# Side-chain changes in a nanobody designed against a TrmH methyltransferase

The target was a bacterial TrmH family RNA methyltransferase.

Target sequence: MELRSFLELNEGMALRFIVDCLQAVEMNWSFEDKRAESLSILIEVLTWAGLHRSEKVRELTTLPQRIPADPSYHQYMTLVAPIERAFGRGVTDPDILARSSDRDEAIGQVLPLVLVVDNLRSAFNVGSIFRISECFGVSHLYLCGYTATPEQDKLKKASMGTDSLQAWSWEPHSKDVLAKLKADGYRIYALETSEQAKNIQQFKFPKEPTALVFGNERFGIENNLMELCDGVLEIPCQGRKNSLNVAVSLGIACYEWRSQYLT

Starting nanobody, numbered sequentially along the chain: QVQLQESGGGLVQAGGSLRLSCAASGTLFSVYAMGWYRQAPGKQREWVAGISSFDRTKYADFVKGRFTISRDNAKNTVFLQMNSLKPEDTAVYYCNRQKNESGGALDPWGKGTQVTVSS

The predicted pose of the binder on its target:
Amino acid sequence: MELRSFLELNEGMALRFIVDCLQAVEMNWSFEDKRAESLSILIEVLTWAGLHRSEKVRELTTLPQRIPADPSYHQYMTLVAPIERAFGRGVTDPDILARSSDRDEAIGQVLPLVLVVDNLRSAFNVGSIFRISECFGVSHLYLCGYTATPEQDKLKKASMGTDSLQAWSWEPHSKDVLAKLKADGYRIYALETSEQAKNIQQFKFPKEPTALVFGNERFGIENNLMELCDGVLEIPCQGRKNSLNVAVSLGIACYEWRSQYLT
Amino acid sequence: QVQLQESGGGLVQAGGSLRLSCAASGTLFSVYAMGWYRQAPGKQREWVAGISSFDRTKYADFVKGRFTISRDNAKNTVFLQMNSLKPEDTAVYYCNRQKNESGGALDPWGKGTQVTVSS
């Protein structure tokens, strides 16, 4: 790209080109020579930005003065991450984790833990649940009712590829899933804050196949499903909020269950 | 890892039938989606059919109408009924636990069972 070609870009295209230059530095960070080359290109382009017709583009010409000589990754990202977010161009987790240290194969066995997702509204939360399930060796994930499934892009992004690793199925009615699991000898526990709930930290799980059920983020689990549960468990909160995000709560519950099952 | 054992293969004339069995170990079988795959010499392994824990079934286009997948949770067994067999169906057949009824094998492959269809 030459200066003349850059100045012919409209505001949106010029900002996109600058953001691409910012991201190239991040992507090349592990390679000292490529990082230095990418930084040199970025600084040159930011100098050009001062000549652009767009005020938003011109504002970026001051950024090179804030970049330390030989910056650390942390110093660099502290300056550029807010800029990327301001223009709606943040790096996604899959891009960051390209060439991550993920294993070729799982190191543990699949455990007799099943999760039943009862009408969750948030596709992002369902994607997080896939990550949790894969991490803790969950044997199967039942997605029930209007709960999002891996056919949706937002879920796929949140799951970080675990939607391809974790066994799951969709069923129209959670009640049918719980009835089947009960008939198959599963212990069934609802994860919900209520007066009837027992503190999960003080609860002793039987060493048996177990299903954890959690419902809608706002309305919880209906009474007809609760009748099929062997108990209700909660994670006690000491602050003013009485509950955690559903995926966070599930992660804590899966960790507690696994800890007891393996001890 | 699920321990799986395929059986029921053999030599059959074109137009004939075979029933394959896949015995699984453990108490988790009833919640698994299970599937059949096949691999002919010199070719890549391909998905044939799948069945969910609620008996929903799906089939590859090349076997639809000729093959039927089923399961017996009490016996921890998955079956593949193969009718109207063609020489092109000659392969080693494998079962596996899979992501859902549409495929996505999750476990290491067993030895499989040889199906040979003569003209």
């Amino acid at each position: 790209m030459e200066l003349r070609s850059f100045l012919e870009l409209n505001e949106g295209m010029a900002l996109r080109f600058i953001v691409d230059c910012l991201q190239a530095v991040e992507m090349n960070w592990s390679f000292e020579d490529k990082r230095a080359e990418s930084l040199s290109i970025l600084i040159e382009v930011l100098t050009w930005a001062g000549l652009h017709r767009s005020e938003k583009v011109r504002e970026l010409t001051t950024l090179p003065q804030r970049i330390p000589a030989d910056p650390s990754y942390h110093q660099y990202m502290t300056l550029v991450a807010p800029i990327e977010r301001a223009f709606g161009r943040g790096v996604t987790d899959p891009d960051i984790l390209a060439r991550s240290s993920d294993r070729d194969e799982a190191i543990g066995q699949v455990l007799p833990l099943v999760l039943v997702v009862d009408n969750l509204r948030s596709a992002f939360n369902v994607g997080s649940i896939f990550r949790i399930s894969e991490c803790f060796g969950v044997s199967h994930l039942y997605l029930c009712g209007y709960t999002a499934t891996p056919e949706q892009d937002k879920l796929k992004k949140a799951s970080m590829g675990t939607d391809s690793l974790q066994a799951w199925s969709w069923e129209p009615h959670s009640k049918d899933v719980l009835a089947k699991l009960k008939a198959d000898g599963y212990r069934i526990y609802a994860l919900e804050t209520s007066e009837q709930a027992k503190n999960i930290q003080q609860f002793k799980f039987p060493k048996e196949p177990t299903a954890l059920v959690f419902g809608n983020e706002r309305f919880g689990i209906e009474n007809n499903l609760m009748e099929l549960c062997d108990g209700v468990l909660e994670i006690p909160c000491q602050g003013r909020k009485n509950s955690l995000n559903v995926a966070v709560s599930l992660g804590i519950a899966c960790y507690e269950w696994r800890s007891q099952y393996l001890t | 890892q699920v321990q799986l054992q395929e059986s029921g293969g053999g030599l059959v004339q074109a137009g004939g039938s075979l029933r394959l069995s896949c015995a699984a170990s453990g108490t988790l079988f009833s919640v698994y989606a299970m599937g059949w795959y096949r691999q002919a010499p010199g070719k890549q392994r391909e998905w044939v059919a799948g069945i969910s824990s609620f008996d929903r079934t799906k089939y590859a286009d090349f076997v639809k109408g000729r093959f039927t997948i089923s399961r017996d949770n009490a016996k921890n067994t998955v079956f593949l009924q193969m009718n109207s067999l063609k020489p092109e169906d000659t392969a080693v057949y494998y079962c596996n636990r899979q992501k859902n009824e549409s495929g996505g094998a999750l476990d290491p492959w067993g030895k499989g069972t040889q199906v040979t269809v003569s003209s």

All structures and binding effects described here were computed, and none was measured.

## 1. Arg56Ile

The first change put isoleucine in place of Arg56, a residue in the binder's CDR2 loop that formed a salt bridge with target Glu171. The predicted effect was strongly negative, and the starting design remained the baseline. The variant could not be placed reliably on the target. Isoleucine offers a carboxylate neither a positive charge nor a hydrogen bond, so loss of the Glu171 pairing was a likely cause.

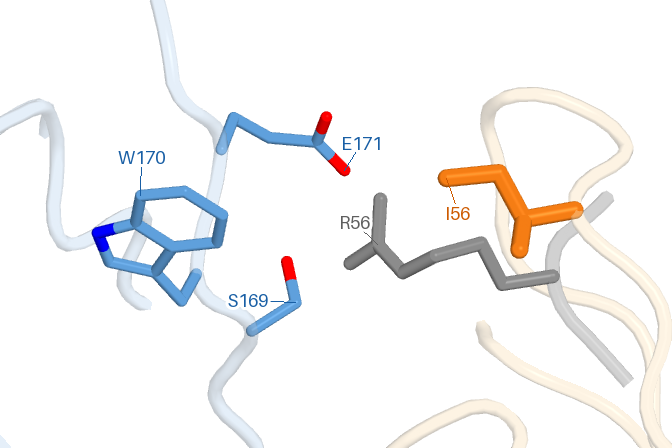
Arg56Ile beside target Ser169, Trp170 and Glu171, with the old side chain in gray, the new one in orange and target residues in blue. These views use one predicted model apiece and draw its polar contacts as dashes; only those that persist from model to model count as bonds in the text.

## 2. Val31Ile

Binder Val31, in CDR1, was lengthened to isoleucine. The valine sat against target Val114, His140 and Tyr186 and made a backbone hydrogen bond to His140. The result was a predicted loss, and the change was dropped. No dependable binding geometry emerged, but the space among these target residues may have been too tight for an extra carbon.

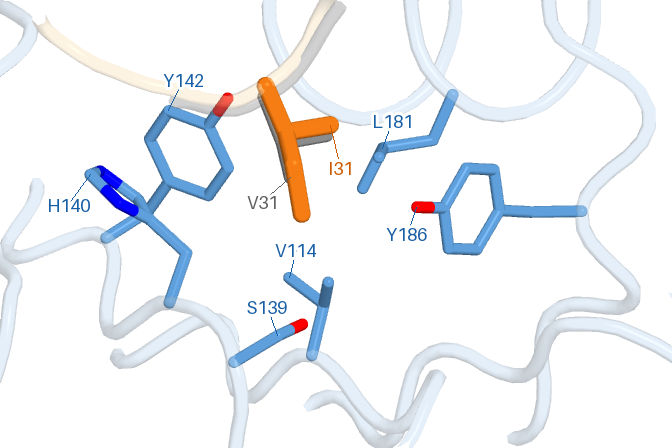
Val31Ile among target Val114, His140, Tyr142, Leu181 and Tyr186.

## 3. Tyr32Lys

Lysine replaced CDR1 Tyr32, which only grazed target Val110 and Ser139. The modelled interface deteriorated sharply, leaving the baseline as it was. The binder's placement was too uncertain for new contacts to be assigned. The tyrosine's faint contacts did not explain so large an effect, although a charged group may have been poorly suited to the nonpolar target Val110.

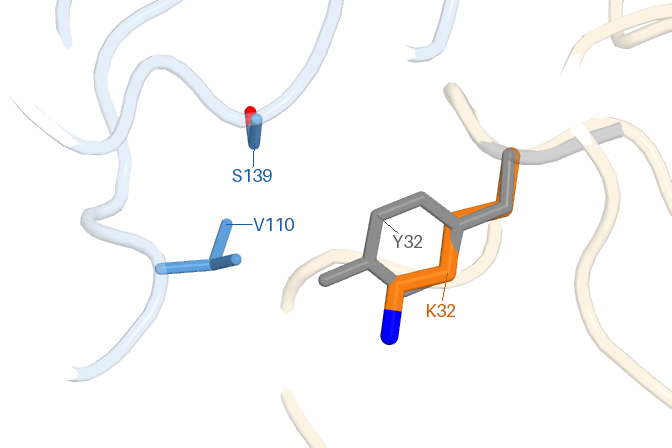
Tyr32Lys near target Val110 and Ser139.

## 4. Tyr32Phe

The same binder tyrosine, in light contact with target Val110 and Ser139, was changed to phenylalanine. This produced a predicted gain, and the design became the baseline. Phe32 rested against target Val110 more firmly than the tyrosine had. Removing the hydroxyl while keeping the ring probably allowed a better hydrophobic fit.

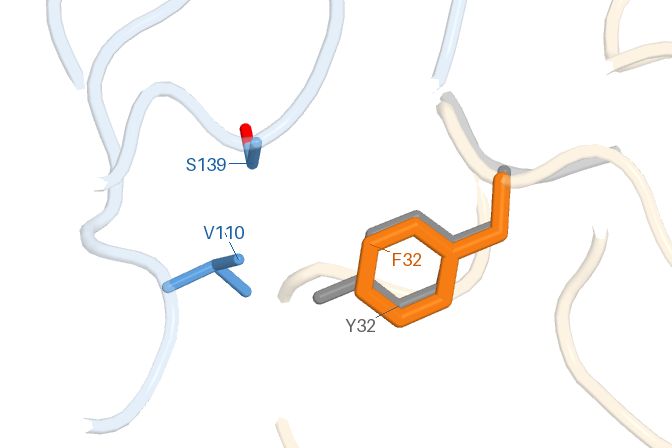
Tyr32Phe near target Val110 and Ser139.

## 5. Arg56Tyr

Binder Arg56, the CDR2 salt-bridge partner of target Glu171, was exchanged for tyrosine. Relative to the Phe32 baseline, the predicted effect was negative, so arginine stayed. Tyr56 lay against target Glu171 and formed a hydrogen bond with it. A neutral donor apparently replaced only part of what the charged pair supplied, consistent with the larger predicted loss for isoleucine, whose side chain cannot donate at all.

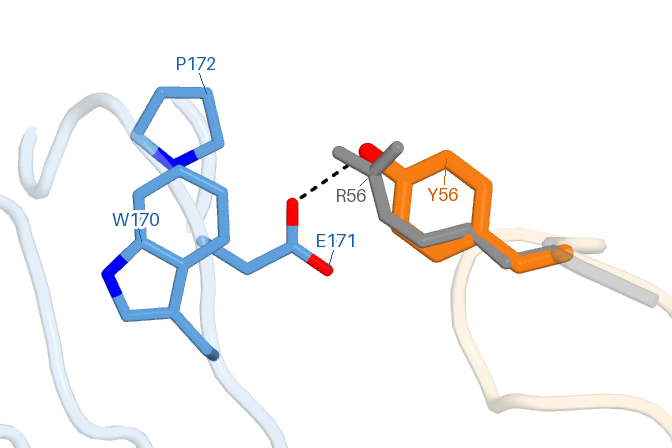
Arg56Tyr beside target Trp170, Glu171 and Pro172.

## 6. Leu106Tyr

In the binder's CDR3, tyrosine was substituted for Leu106, which made nonpolar contact with target Leu165 and Ala167. A large predicted loss followed, and the change was discarded. The complex had no trustworthy arrangement from which to read contacts. The longer, rigid side chain with its polar tip may not have fitted the small hydrophobic patch that accommodated leucine.

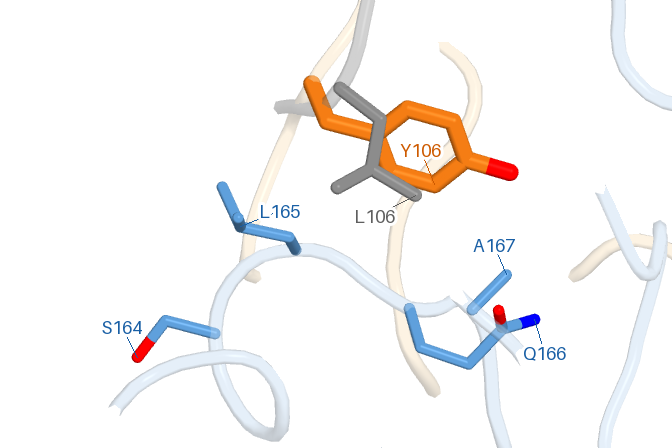
Leu106Tyr alongside target Ser164, Leu165, Gln166 and Ala167.

## 7. Phe54Val

This design changed CDR2 Phe54 to valine. The phenyl ring had been nestled among target Tyr142, Glu171, Asp176, Val177 and Lys180. The modelled interface deteriorated severely, and the baseline kept Phe54. Although the variant's position on the target was unresolved, valine was probably too short to span a site with strand residues on one side and helix residues on the other.

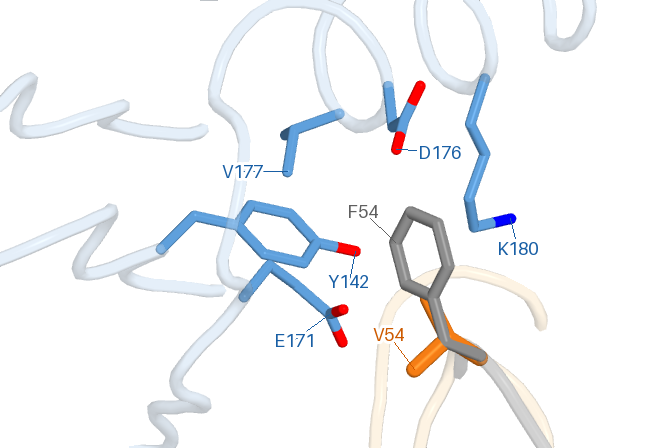
Phe54Val, overlaid on the earlier design's pose, with target Tyr142, Glu171, Asp176, Val177 and Lys180.

## 8. Lys99Val

Valine was introduced in place of CDR3 Lys99, which leaned on target Ser164 and Trp168 and shared a backbone-to-backbone hydrogen bond with Trp168. The predicted effect was positive, and Val99 joined Phe32 in the baseline.

The valine kept the backbone bond and the contact with target Ser164, but no longer packed against Trp168. The contacts alone therefore did not explain the gain. One possibility is that a β-branched residue, which favors an extended backbone, steadied the main-chain pairing better than the flexible lysine did.

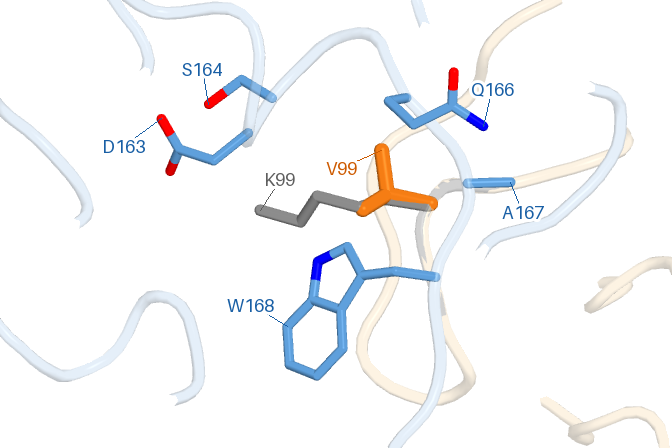
Lys99Val near target Asp163, Ser164, Gln166, Ala167 and Trp168.

## 9. Phe32Tyr and Leu106Gly

Two binder residues changed together: CDR1 Phe32, which contacted target Val110, became tyrosine, and CDR3 Leu106, which contacted target Leu165 and Ala167, became glycine. The pair gave a predicted loss, and neither change was kept.

Tyr32 merely brushed target Ser139, and Gly106 had no stable contact. Elsewhere, binder Gln1 lost a backbone hydrogen bond to target Gln109, and binder Val99 lost its packing against target Ser164. Both changes removed hydrophobic contact, which probably accounted for the result. Design 4 had already favored phenylalanine at position 32, but the glycine's own share could not be separated.

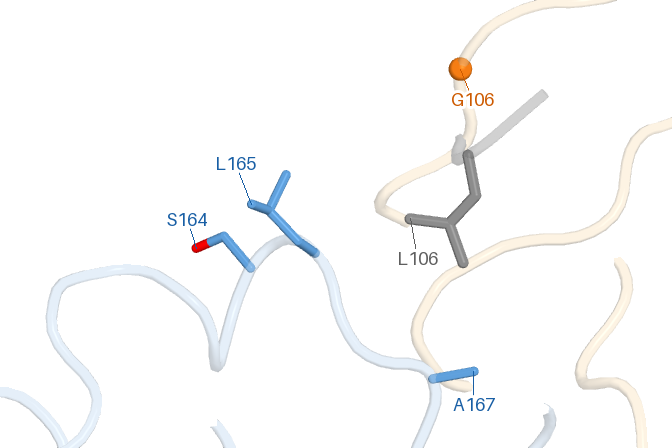
Leu106Gly beside target Ser164, Leu165 and Ala167.

## 10. Thr27Val and Leu28Ala

Neighboring CDR1 residues Thr27 and Leu28 became valine and alanine, respectively. In the baseline, the threonine had no persistent target contact, while the leucine lay against target Pro112. The modelled interface improved, and both changes were carried forward with Phe32 and Val99.

Val27 took over the packing against target Pro112, and Ala28 only skimmed target Pro112, Ser139 and Tyr186. Binder Gln1, in the framework, traded its bond to target Gln109 for hydrogen bonds to the backbone of target Ala106 and Gly108. Target Trp168 gained packing from binder Val99 and lost it from binder Asn100. Moving the hydrophobic side chain one position along the loop may have let the binder settle more favorably, though neither change was tested alone.

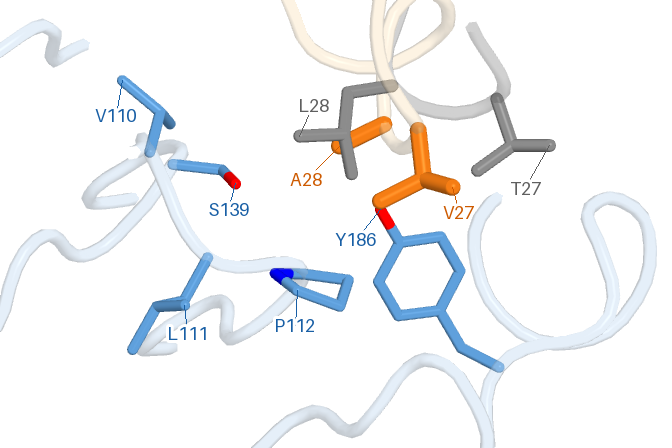
Thr27Val and Leu28Ala near target Val110, Leu111, Pro112, Ser139 and Tyr186.

## 11. Phe54Leu

Leucine took the place of binder Phe54, whose ring touched target Tyr142, Glu171, Asp176, Val177 and Lys180. The change had a negative predicted effect and was not retained. Leu54 reached target Glu171 and Lys180 but not the rest of the site, and binder Gln1 lost its backbone bond with target Gly108. As with valine, hydrophobicity seemed insufficient without the breadth of the ring.

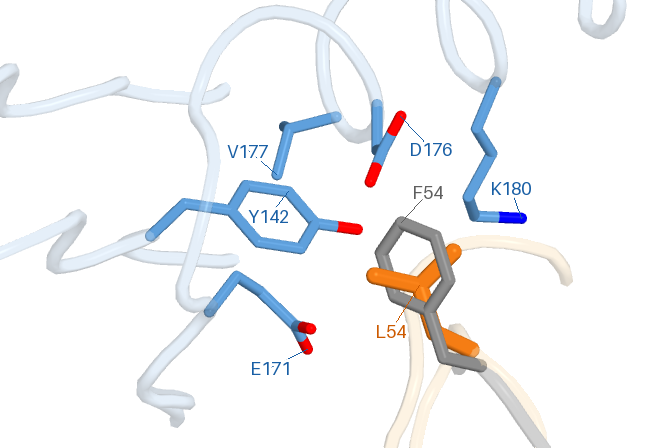
Phe54Leu among target Tyr142, Glu171, Asp176, Val177 and Lys180.

## 12. Val99Asp

Binder Val99 was changed to aspartate. In the baseline it packed against target Ser164 and Trp168 and paired with the Trp168 backbone. The predicted loss was large, so valine remained.

Asp99 lacked the backbone bond and made only glancing contact with target Asp163, Ser164, Gln166 and Trp168. Binder Val31 gained contact with target Tyr142, but binder Glu101 now lay close to the like-charged target Asp163. Extra negative charge near this acidic residue, along with aspartate's low preference for extended backbones, probably disrupted the CDR3 pairing that both lysine and valine had supported.

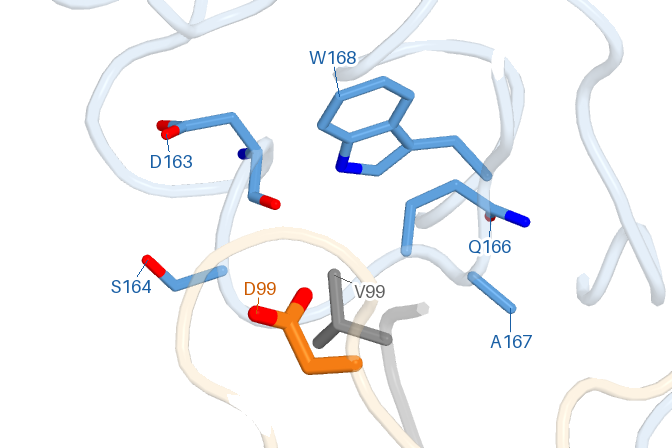
Val99Asp near target Asp163, Ser164, Gln166, Ala167 and Trp168.

## 13. Ser30Glu and Arg56Leu

This design replaced CDR1 Ser30 with glutamate and CDR2 Arg56 with leucine. The serine had a hydrogen bond to target Asp184 and a backbone hydrogen bond to target Lys180. The arginine bonded to the backbone of target Trp170 in addition to its salt bridge with target Glu171. The modelled interface deteriorated greatly, and the baseline stood.

Glu30 kept the bond to target Lys180, pressed against target Asp184 and Tyr186, and hydrogen-bonded to Tyr186 instead of Asp184. Leu56 made no lasting contact. Given design 1, removal of the arginine could have been enough to explain the outcome. Placing a carboxylate beside target Asp184 may have added a penalty, but that effect was not isolated.

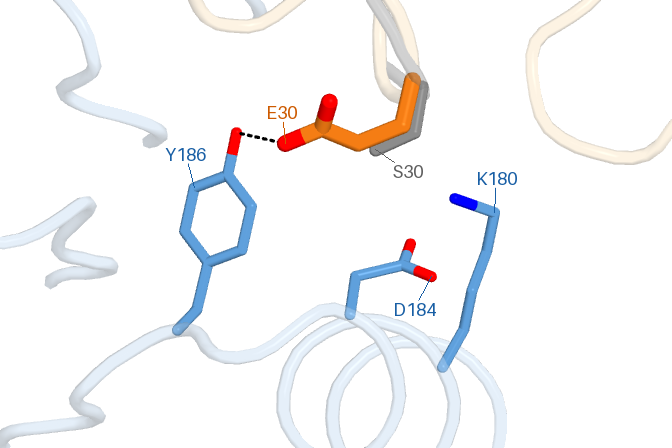
Ser30Glu beside target Lys180, Asp184 and Tyr186.

## 14. Phe54Trp

Binder Phe54, surrounded by target Tyr142, Glu171, Asp176, Val177 and Lys180, was enlarged to tryptophan. The outcome was a predicted loss, and phenylalanine was retained. Trp54 added a hydrogen bond to target Glu171 and preserved most of the packing, but lost contact with target Tyr142. The larger indole probably sat differently in the site, and the new bond did not appear to compensate.

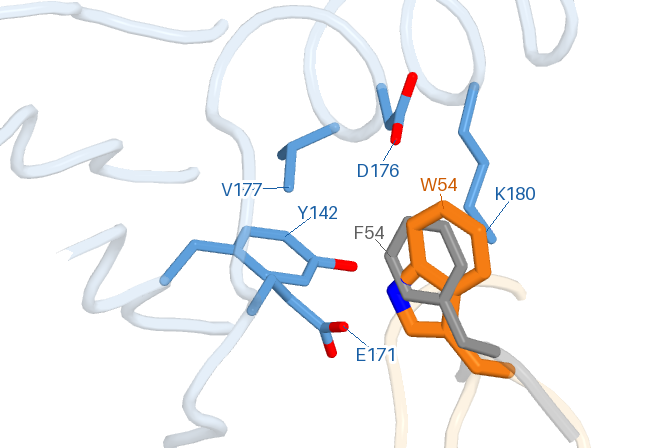
Phe54Trp among target Tyr142, Glu171, Asp176, Val177 and Lys180.

## The best design and what the predictions favored

Design 10 was the best overall, carrying Thr27Val, Leu28Ala, Tyr32Phe and Lys99Val. Its predicted gain over the starting nanobody was large, and its interface was modelled with moderate confidence.

Final sequence: QVQLQESGGGLVQAGGSLRLSCAASGVAFSVFAMGWYRQAPGKQREWVAGISSFDRTKYADFVKGRFTISRDNAKNTVFLQMNSLKPEDTAVYYCNRQVNESGGALDPWGKGTQVTVSS

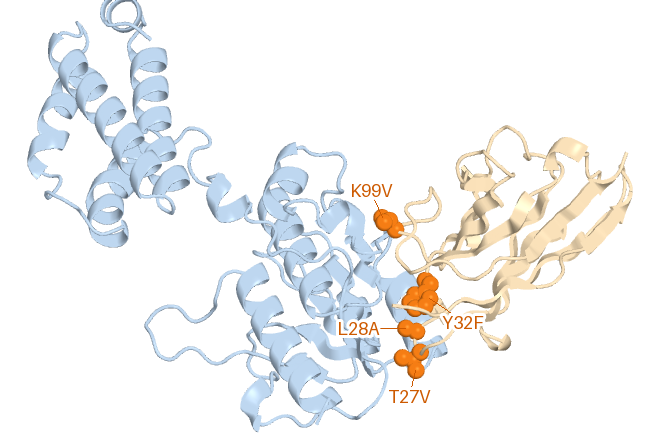
The whole final complex, with the target in pale blue, the binder in pale orange and the side chains that differ from the start as orange spheres.

In CDR1, the predictions favored closely fitted nonpolar side chains: Val31 against target Val114, His140 and Tyr186, Phe32 against target Val110, and the combination of Val27 and Ala28 near target Pro112. CDR2 fared best with Phe54 filling the site between target Tyr142 and Lys180, and with positively charged Arg56 facing target Glu171. In CDR3, the preferred residues were Val99, paired with the backbone of target Trp168, and the medium-sized, aliphatic Leu106 on target Leu165 and Ala167. Binder Gln1, Ser30 and Ser53 supplied further hydrogen bonds, the last to target Tyr142, although none was varied alone.

The predictions argued against a longer side chain at binder position 31, lysine or tyrosine at 32, anything smaller or larger than phenylalanine among the residues tried at 54, a neutral residue at 56, aspartate at 99 and tyrosine at 106. Overall, they favored a binder that matched each hydrophobic patch in size while preserving the salt bridge to target Glu171 and the backbone pairing with target Trp168.